The binder covers a surface of the Brachyspira head decoration protein where a strand near the C-terminus lies beside a loop near the N-terminus. All structures and binding outcomes described here are computed predictions, not measurements.

Target sequence: MADSKFFTTQRKPNIIAGEYSTVFHTLAEASSAVYPQGTVLVMDETTGKLKVFSSDTAAKANYDLYILLEDEVTADKDKKVSVITRGTINAGALVLNKSTDKLTTAVNGCQIEGWLRNKFELIHFENRDNIIK

Starting minibinder, 76 residues: DIRDRIRRILRHPRLRDPRKRRLLRNALRNADDEEYEIDVYTASRDRDGPRRLVLYLYRRDRRRGIWRLLGAFIVD

Computed backbone of the complex, before any changes:
Amino acid sequence: MADSKFFTTQRKPNIIAGEYSTVFHTLAEASSAVYPQGTVLVMDETTGKLKVFSSDTAAKANYDLYILLEDEVTADKDKKVSVITRGTINAGALVLNKSTDKLTTAVNGCQIEGWLRNKFELIHFENRDNIIK
Amino acid sequence: DIRDRIRRILRHPRLRDPRKRRLLRNALRNADDEEYEIDVYTASRDRDGPRRLVLYLYRRDRRRGIWRLLGAFIVD
């Protein structure tokens, strides 16, 4: 069973854009921060828990990145969440937690998009009205 | 007609993944009883790279007025 199923009130481009794989991991408590679907997360290998990935993330030689698949998560306590670990991703649906970050923002000498491409195939949608067929 | 559209997609030479083909065949088989829709987007890996099609297949939940995304398909 490779394909994901999602419910929506609106048909619009989704975070997935092809094949993908999911796992469950614990998302660490973060002062009730609210994370929408598509939020880029990083594994903290000391704790074994996910936290937000941003330009404020401590410099490391490697980042084990994940993409939040759940519709929305409030980090008011540690929570088990479904995350994407591999796959083809709509880059335009990614959510970067720090408002000034972009996919081109450098973290430890490499763009966020570059770090993501270690695990994910990122593709960029062009505008097209495909709701009516 | 959504059935005709699904049939055309199934004939596309670049849609080879058997799981995706099975999902589309299931939708075609059930189209008398269920409402389906397909949205198509043009996408690329790089700004100057080759263009690809991404198709989203939805099924209608008529009682709730919502759509269920059954899968996303790259057709390149």

Binder strand 1 pairs through its backbone with target His124 and Glu126, while strands 2 and 3 rest against the target loop around Asn14, Ile16 and Ala17. Each mutant is built on, and compared with, the current lead: the best design so far, initially the starting one. All mutations are in the binder.

## Mutant 1

L23D in helix 2, with I38L and D39E in strand 1, is predicted to weaken binding. Of the original residues, only Asp39 steadily contacts the target, forming a salt bridge with Arg11. Glutamate keeps the charge but lengthens its reach. The mutant cannot be placed reliably, leaving the cause unresolved.

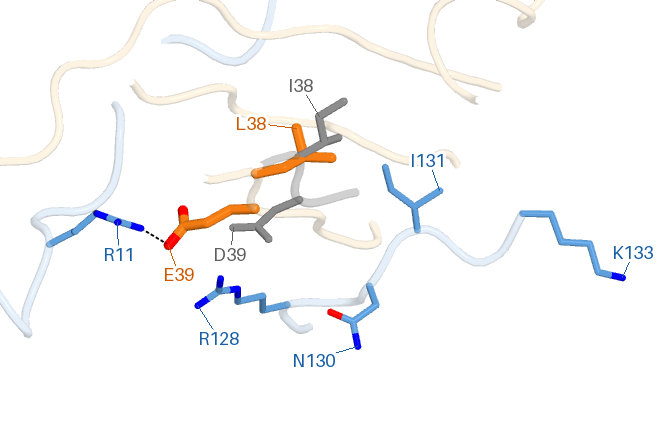
D39E and I38L near target Arg11 and Arg128, with old side chains gray, new ones orange and target residues blue. Dashes in these pictures mark polar contacts in a single prediction; the text counts only contacts that most of the models share.

## Mutant 2

The modelled interface deteriorates with L23R, Y58L and A72T. In the current lead, Tyr58 in strand 2 lies against target Arg11 and hydrogen-bonds to the Lys12 backbone, while Ala72 in strand 3 meets target Ile16 and Ala17. Leucine lacks the hydroxyl and threonine may crowd the loop, but no dependable binding geometry emerges to test either idea.

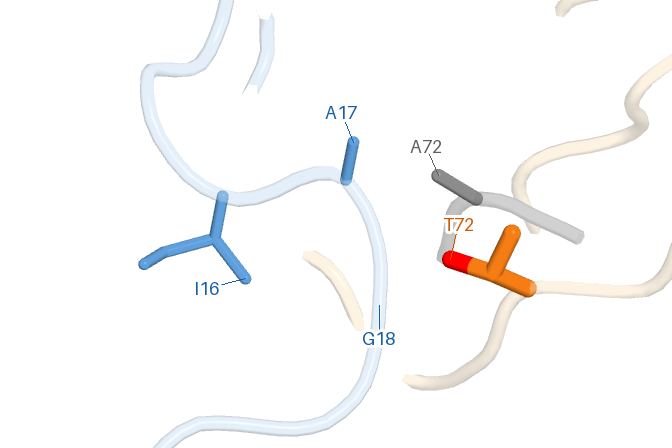
A72T beside target Ile16, Ala17 and Gly18.

## Mutant 3

D4E, Y56Q and I66R are expected to enhance affinity greatly, and this mutant becomes the current lead. In strand 2, Gln56 gives up tyrosine's contact with target Pro13 but preserves the hydrogen bonds to the Asn14 and Ile16 backbone, a role suited to an amide. In strand 3, Arg66 trades hydrophobic contact with target Phe7 for a salt bridge to Asp71. Position 4, in helix 1, stays off the interface.

Binder Ser44 gains a hydrogen bond to target Glu126, while binder Glu37, Tyr58 and Trp67 lose polar links to the target's N-terminal region. Gln56 and Arg66 are plausible contributors, though neither is tested alone.

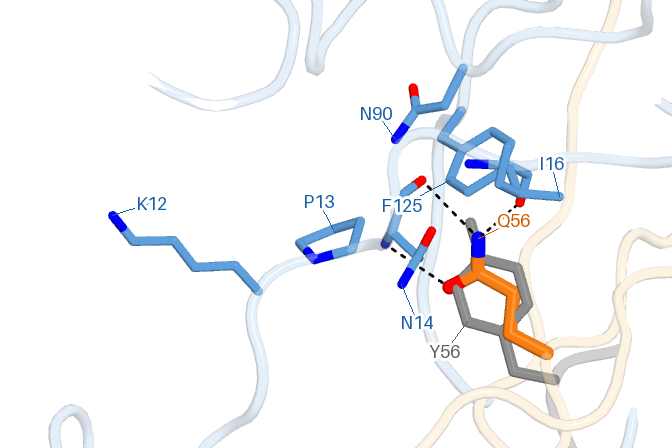
Y56Q among target Pro13, Asn14, Ile16 and Phe125.

## Mutant 4

Together, Y41F, S44T and W67R are expected to reduce affinity. In strand 1, Phe41 retains tyrosine's contacts with target Pro13, Phe125 and Arg128, while Thr44 keeps the backbone pairing with target His124 but drops the hydrogen bond to Glu126. In strand 3, Arg67 loses tryptophan's contact with target Arg11, possibly through charge repulsion.

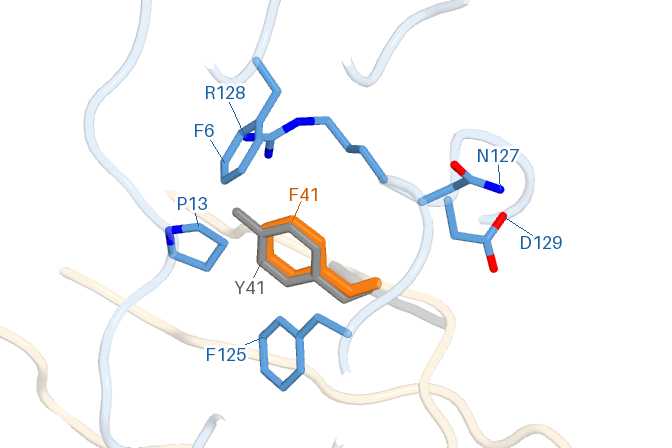
Y41F with target Pro13, Phe125 and Arg128.

## Mutant 5

With Y41Q, S44T and L53N, the modelled interface deteriorates. Gln41 no longer reaches target Pro13, Thr44 again lacks the bond to target Glu126, and Asn53 in strand 2 loses a marginal contact with target Ile132. The binder shifts, bringing its Leu24 and Leu28 onto Ile132 and breaking its Asp39 salt bridge to target Arg11. Removing the ring at position 41 may loosen strand 1.

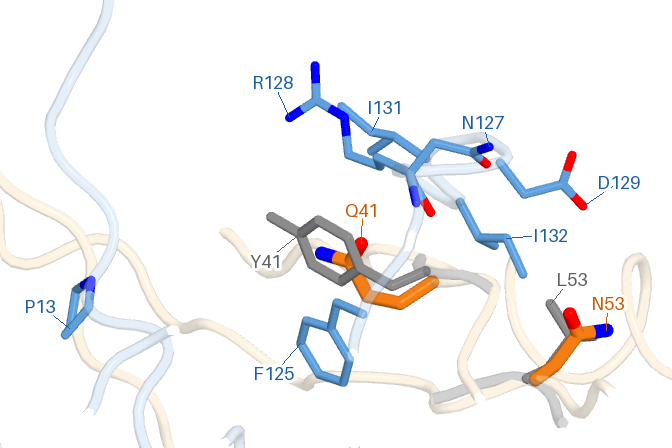
Y41Q and L53N near target Pro13, Phe125, Arg128 and Ile132.

## Mutant 6

T42S and W67F are predicted to weaken binding. Ser42 preserves the strand 1 backbone bonds to target Glu126 and Asn127, whereas Phe67 only grazes target Arg11, which the larger tryptophan covers. That reduced contact may matter, even though binder Glu37 regains its salt bridge to Arg11.

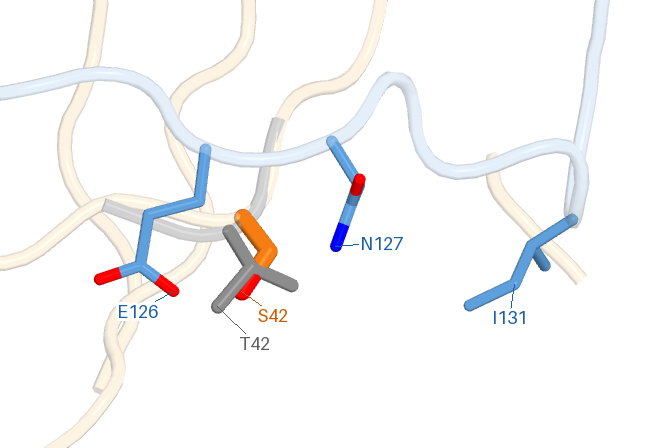
T42S beside target Glu126 and Asn127.

## Mutant 7

E37Q, S44Q and A72N are expected to reduce affinity sharply. Position 37 loses its negative charge near target Arg11, and larger side chains replace Ser44, opposite target His124, and Ala72, against target Ile16 and Ala17. Crowding is plausible, but the complex is too uncertain to show it.

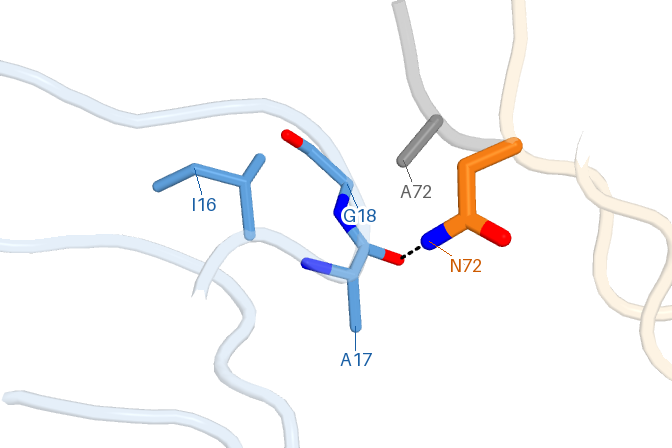
A72N beside target Ile16, Ala17 and Gly18.

## Mutant 8

The modelled interface improves with R5Q and V75I, and both are carried forward. In helix 1, Gln5 brushes target Asn130 and Ile132, much as arginine brushes Asp129 and Ile132. Loop position 75 has no lasting contact before or after. Binder Leu55 now meets target Ile132 and binder Glu37 bridges to Arg11, while the Ser44 bond to target Glu126 and the Trp67 contact with target Arg11 disappear. The mutated residues' own contacts do not explain the gain.

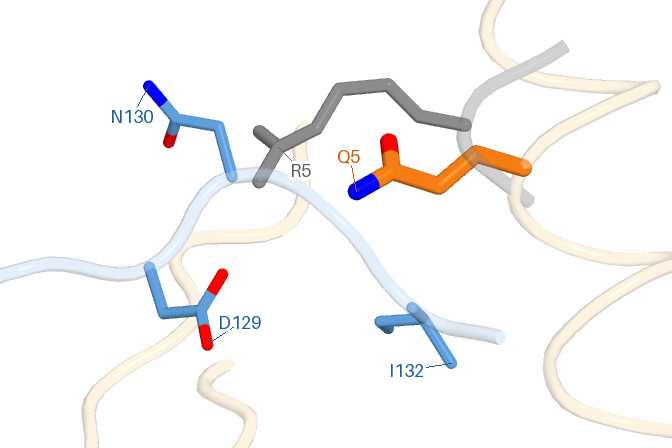
R5Q near target Asp129, Asn130 and Ile132.

## Mutant 9

Combining T42Y, R51E and V54F is predicted to weaken binding severely. In the current lead, loop residue Arg51 forms a salt bridge with target Glu126, which glutamate would probably repel. Aromatic rings may also be too bulky for Thr42's place in the strand pairing and Val54's against target Ala17 and Phe125. No reliable arrangement is found.

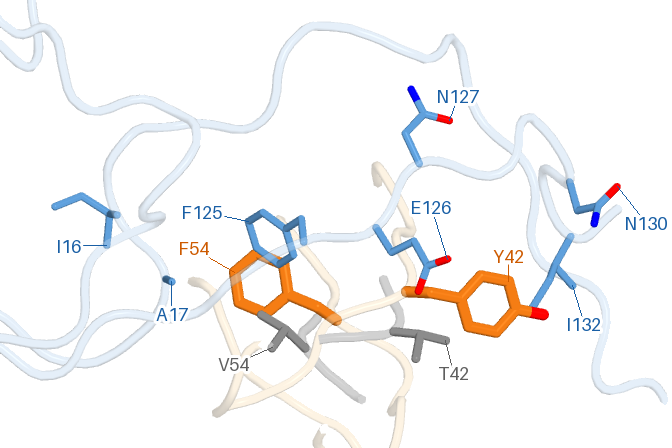
T42Y and V54F with target Ala17, Phe125, Glu126 and Asn127.

## Mutant 10

The modelled interface deteriorates markedly with E37N, R45K and L69V. Asn37 cannot reproduce glutamate's salt bridge to target Arg11, and Val69 in strand 3 may fall short of target Asn14 and Ile16, which leucine touches. Loop residue Arg45 bonds to target Arg117 through its backbone, as lysine could in principle. The new contacts cannot be assigned with confidence.

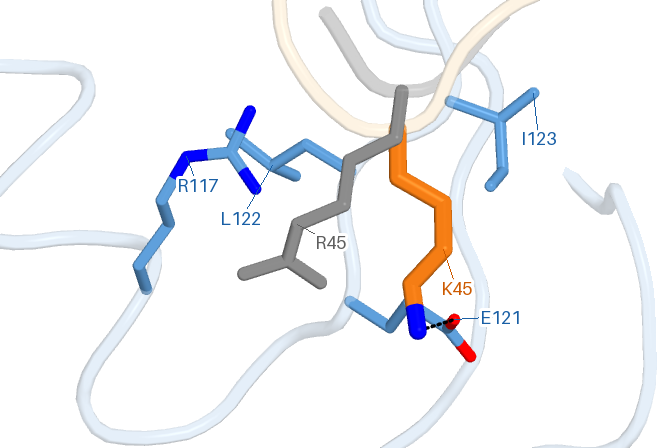
R45K near target Arg117 and Glu121.

## Mutant 11

R8F with Y41Q is expected to reduce affinity greatly. Arg8 in helix 1 only skims target Ile132, whereas Tyr41 nestles among target Pro13, Phe125 and Arg128. Loss of that ring seems the likelier cause, although the mutant's placement is uncertain.

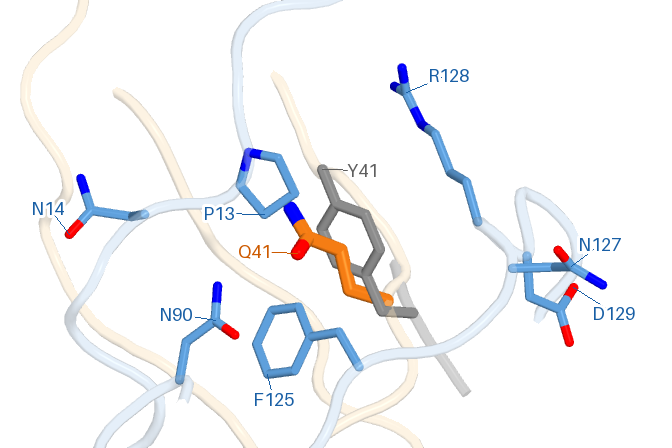
Y41Q, overlaid on the earlier design's pose, with target Pro13, Phe125 and Arg128.

## Mutant 12

D17L and Y41S are predicted to weaken binding substantially. Replacing loop residue Asp17 removes a like charge near target Glu19, but serine is probably too small to fill tyrosine's space beside target Phe125. Whatever the electrostatic relief, no convincing complex results.

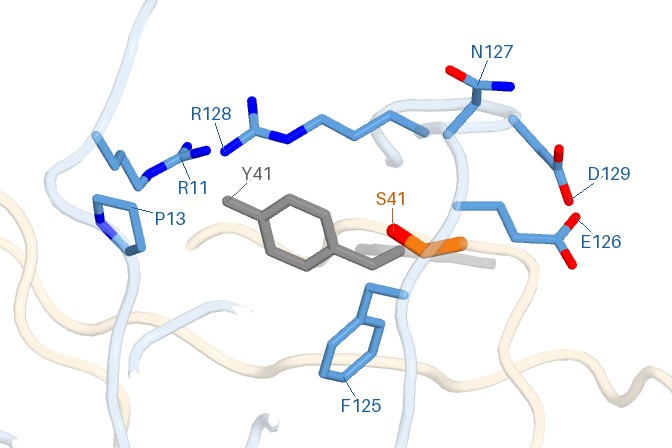
Y41S with target Pro13, Phe125 and Arg128.

## Mutant 13

Y36L, T42S and R51K leave predicted binding essentially unchanged and are not retained. Position 36 in strand 1 remains out of steady contact, Ser42 keeps the backbone pairing, and Lys51 maintains the salt bridge to target Glu126. Either positive side chain thus appears adequate at position 51.

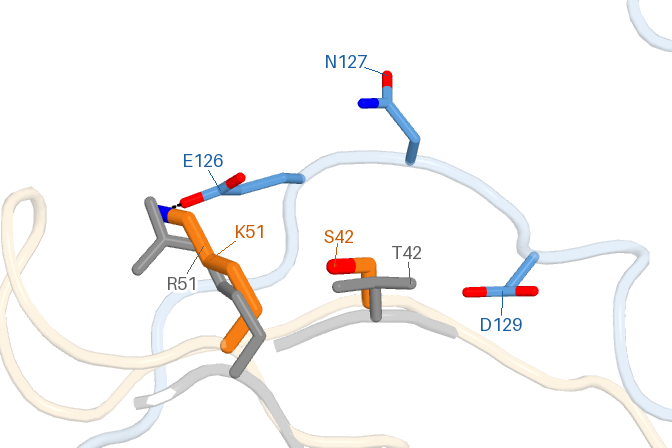
T42S and R51K beside target Glu126, Asn127 and Asp129.

## Mutant 14

With V40Y and Y41T, the modelled interface deteriorates severely. In the current lead, Val40 pairs with the backbone of target Asp129 and rests against Ile132. Tyrosine may overfill that site while threonine underfills the neighbouring Tyr41 site, although the mutant has no trustworthy geometry to confirm this.

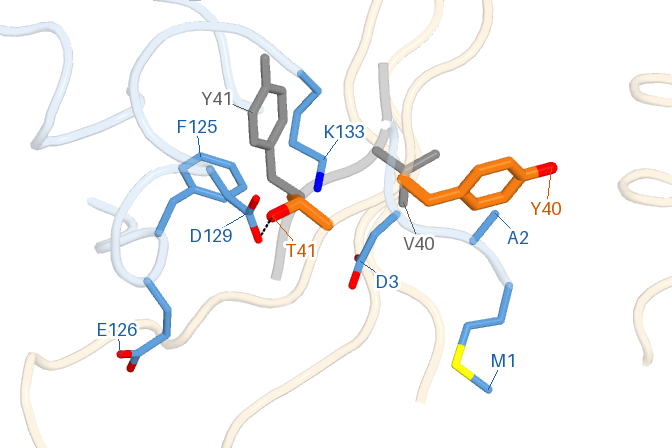
V40Y and Y41T with target Phe125, Glu126, Asp129 and Lys133.

## Mutant 15

D17N, K20H and Q56K are expected to reduce affinity steeply. Binder Asp17 and Lys20 lie peripherally, near target Glu19, while Gln56 bonds to the backbone of target Asn14 and Ile16. Lysine's side chain cannot accept a hydrogen bond and would bring a charge beside target Phe125, which may explain why no well-defined complex emerges.

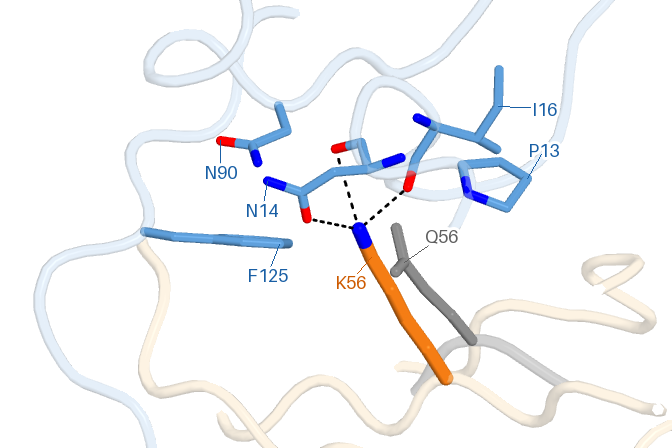
Q56K among target Asn14, Ile16 and Phe125.

## Mutant 16

The combination of R19M, A43L and S44Y is predicted to weaken binding greatly. Methionine forfeits the salt bridge from Arg19 in helix 2 to target Glu19. Ala43 and Ser44 sit against target Phe125 and His124, respectively, where bulky replacements could disrupt strand pairing. The mutant's own contacts remain undetermined.

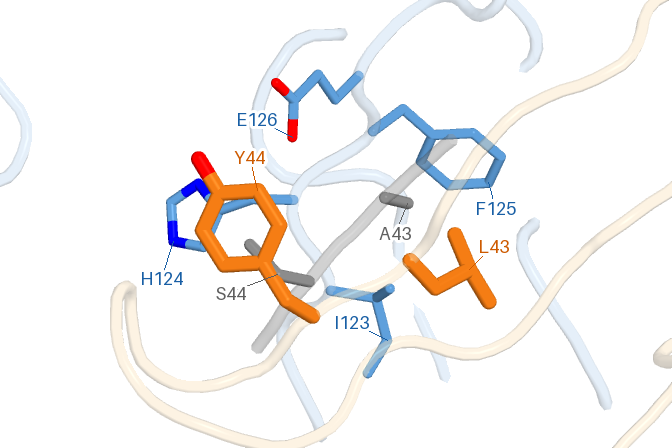
A43L and S44Y along target Ile123, His124, Phe125 and Glu126.

## Mutant 17

E37D, S44T and L70A are predicted to strengthen binding, and all are kept. The shorter Asp37 still forms a salt bridge with target Arg11, Thr44 still pairs with target His124, and position 70 in strand 3 stays off the interface. Binder Arg8 and Thr42 gain hydrogen bonds to the backbone of target Ile132 and Asn127, respectively. Binder Leu53 settles against target Asp129 as Leu55 leaves target Ile132. Threonine's preference for strands might help, but S44T also occurs in the poorer mutants 4 and 5 and cannot take the credit.

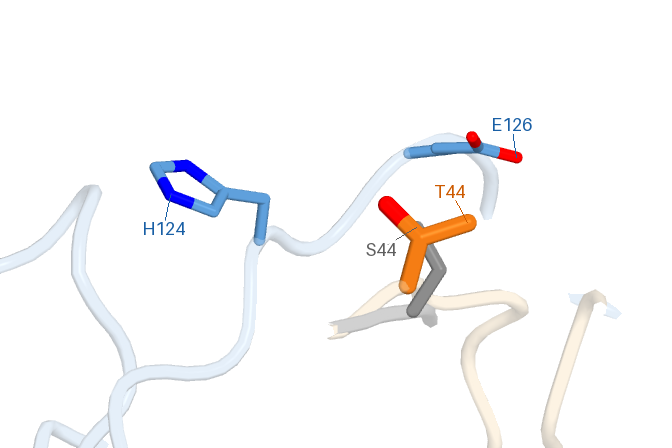
S44T beside target His124 and Glu126.

## Final design and interface preferences

Mutant 17 is the best design overall. Its accumulated mutations, D4E, R5Q, E37D, S44T, Y56Q, I66R, L70A and V75I, are together expected to enhance affinity greatly over the start.

Final sequence: DIREQIRRILRHPRLRDPRKRRLLRNALRNADDEEYDIDVYTATRDRDGPRRLVLQLYRRDRRRGRWRLAGAFIID

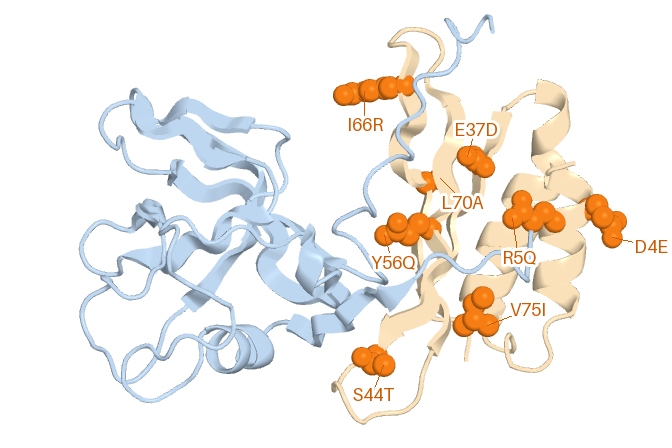
The final complex, with the target pale blue, the binder pale orange and side chains that differ from the start as orange spheres.

The predictions favor a binder strand, positions 40 to 44, paired with the target from His124 to Asp129. Tyrosine at 41 covers target Pro13, Phe125 and Arg128, flanked by compact residues: valine at 40, alanine at 43, and threonine or serine at 42 and 44. Against the target's N-terminal loop, they favor glutamine at 56 to bond with the backbone, surrounded by nonpolar Val54, Leu69 and Ala72. Complementary charges complete the interface, with acids at 37 and 39 facing target Arg11, and bases at 19, 51 and 66 facing target Glu19, Glu126 and Asp71, respectively.

The predictions disfavor replacing Tyr41, adding bulky residues around it, enlarging positions 54 or 72, placing a positive charge at 56 and reversing the charge at 51. Because every mutant combines several mutations, each of these preferences remains an inference.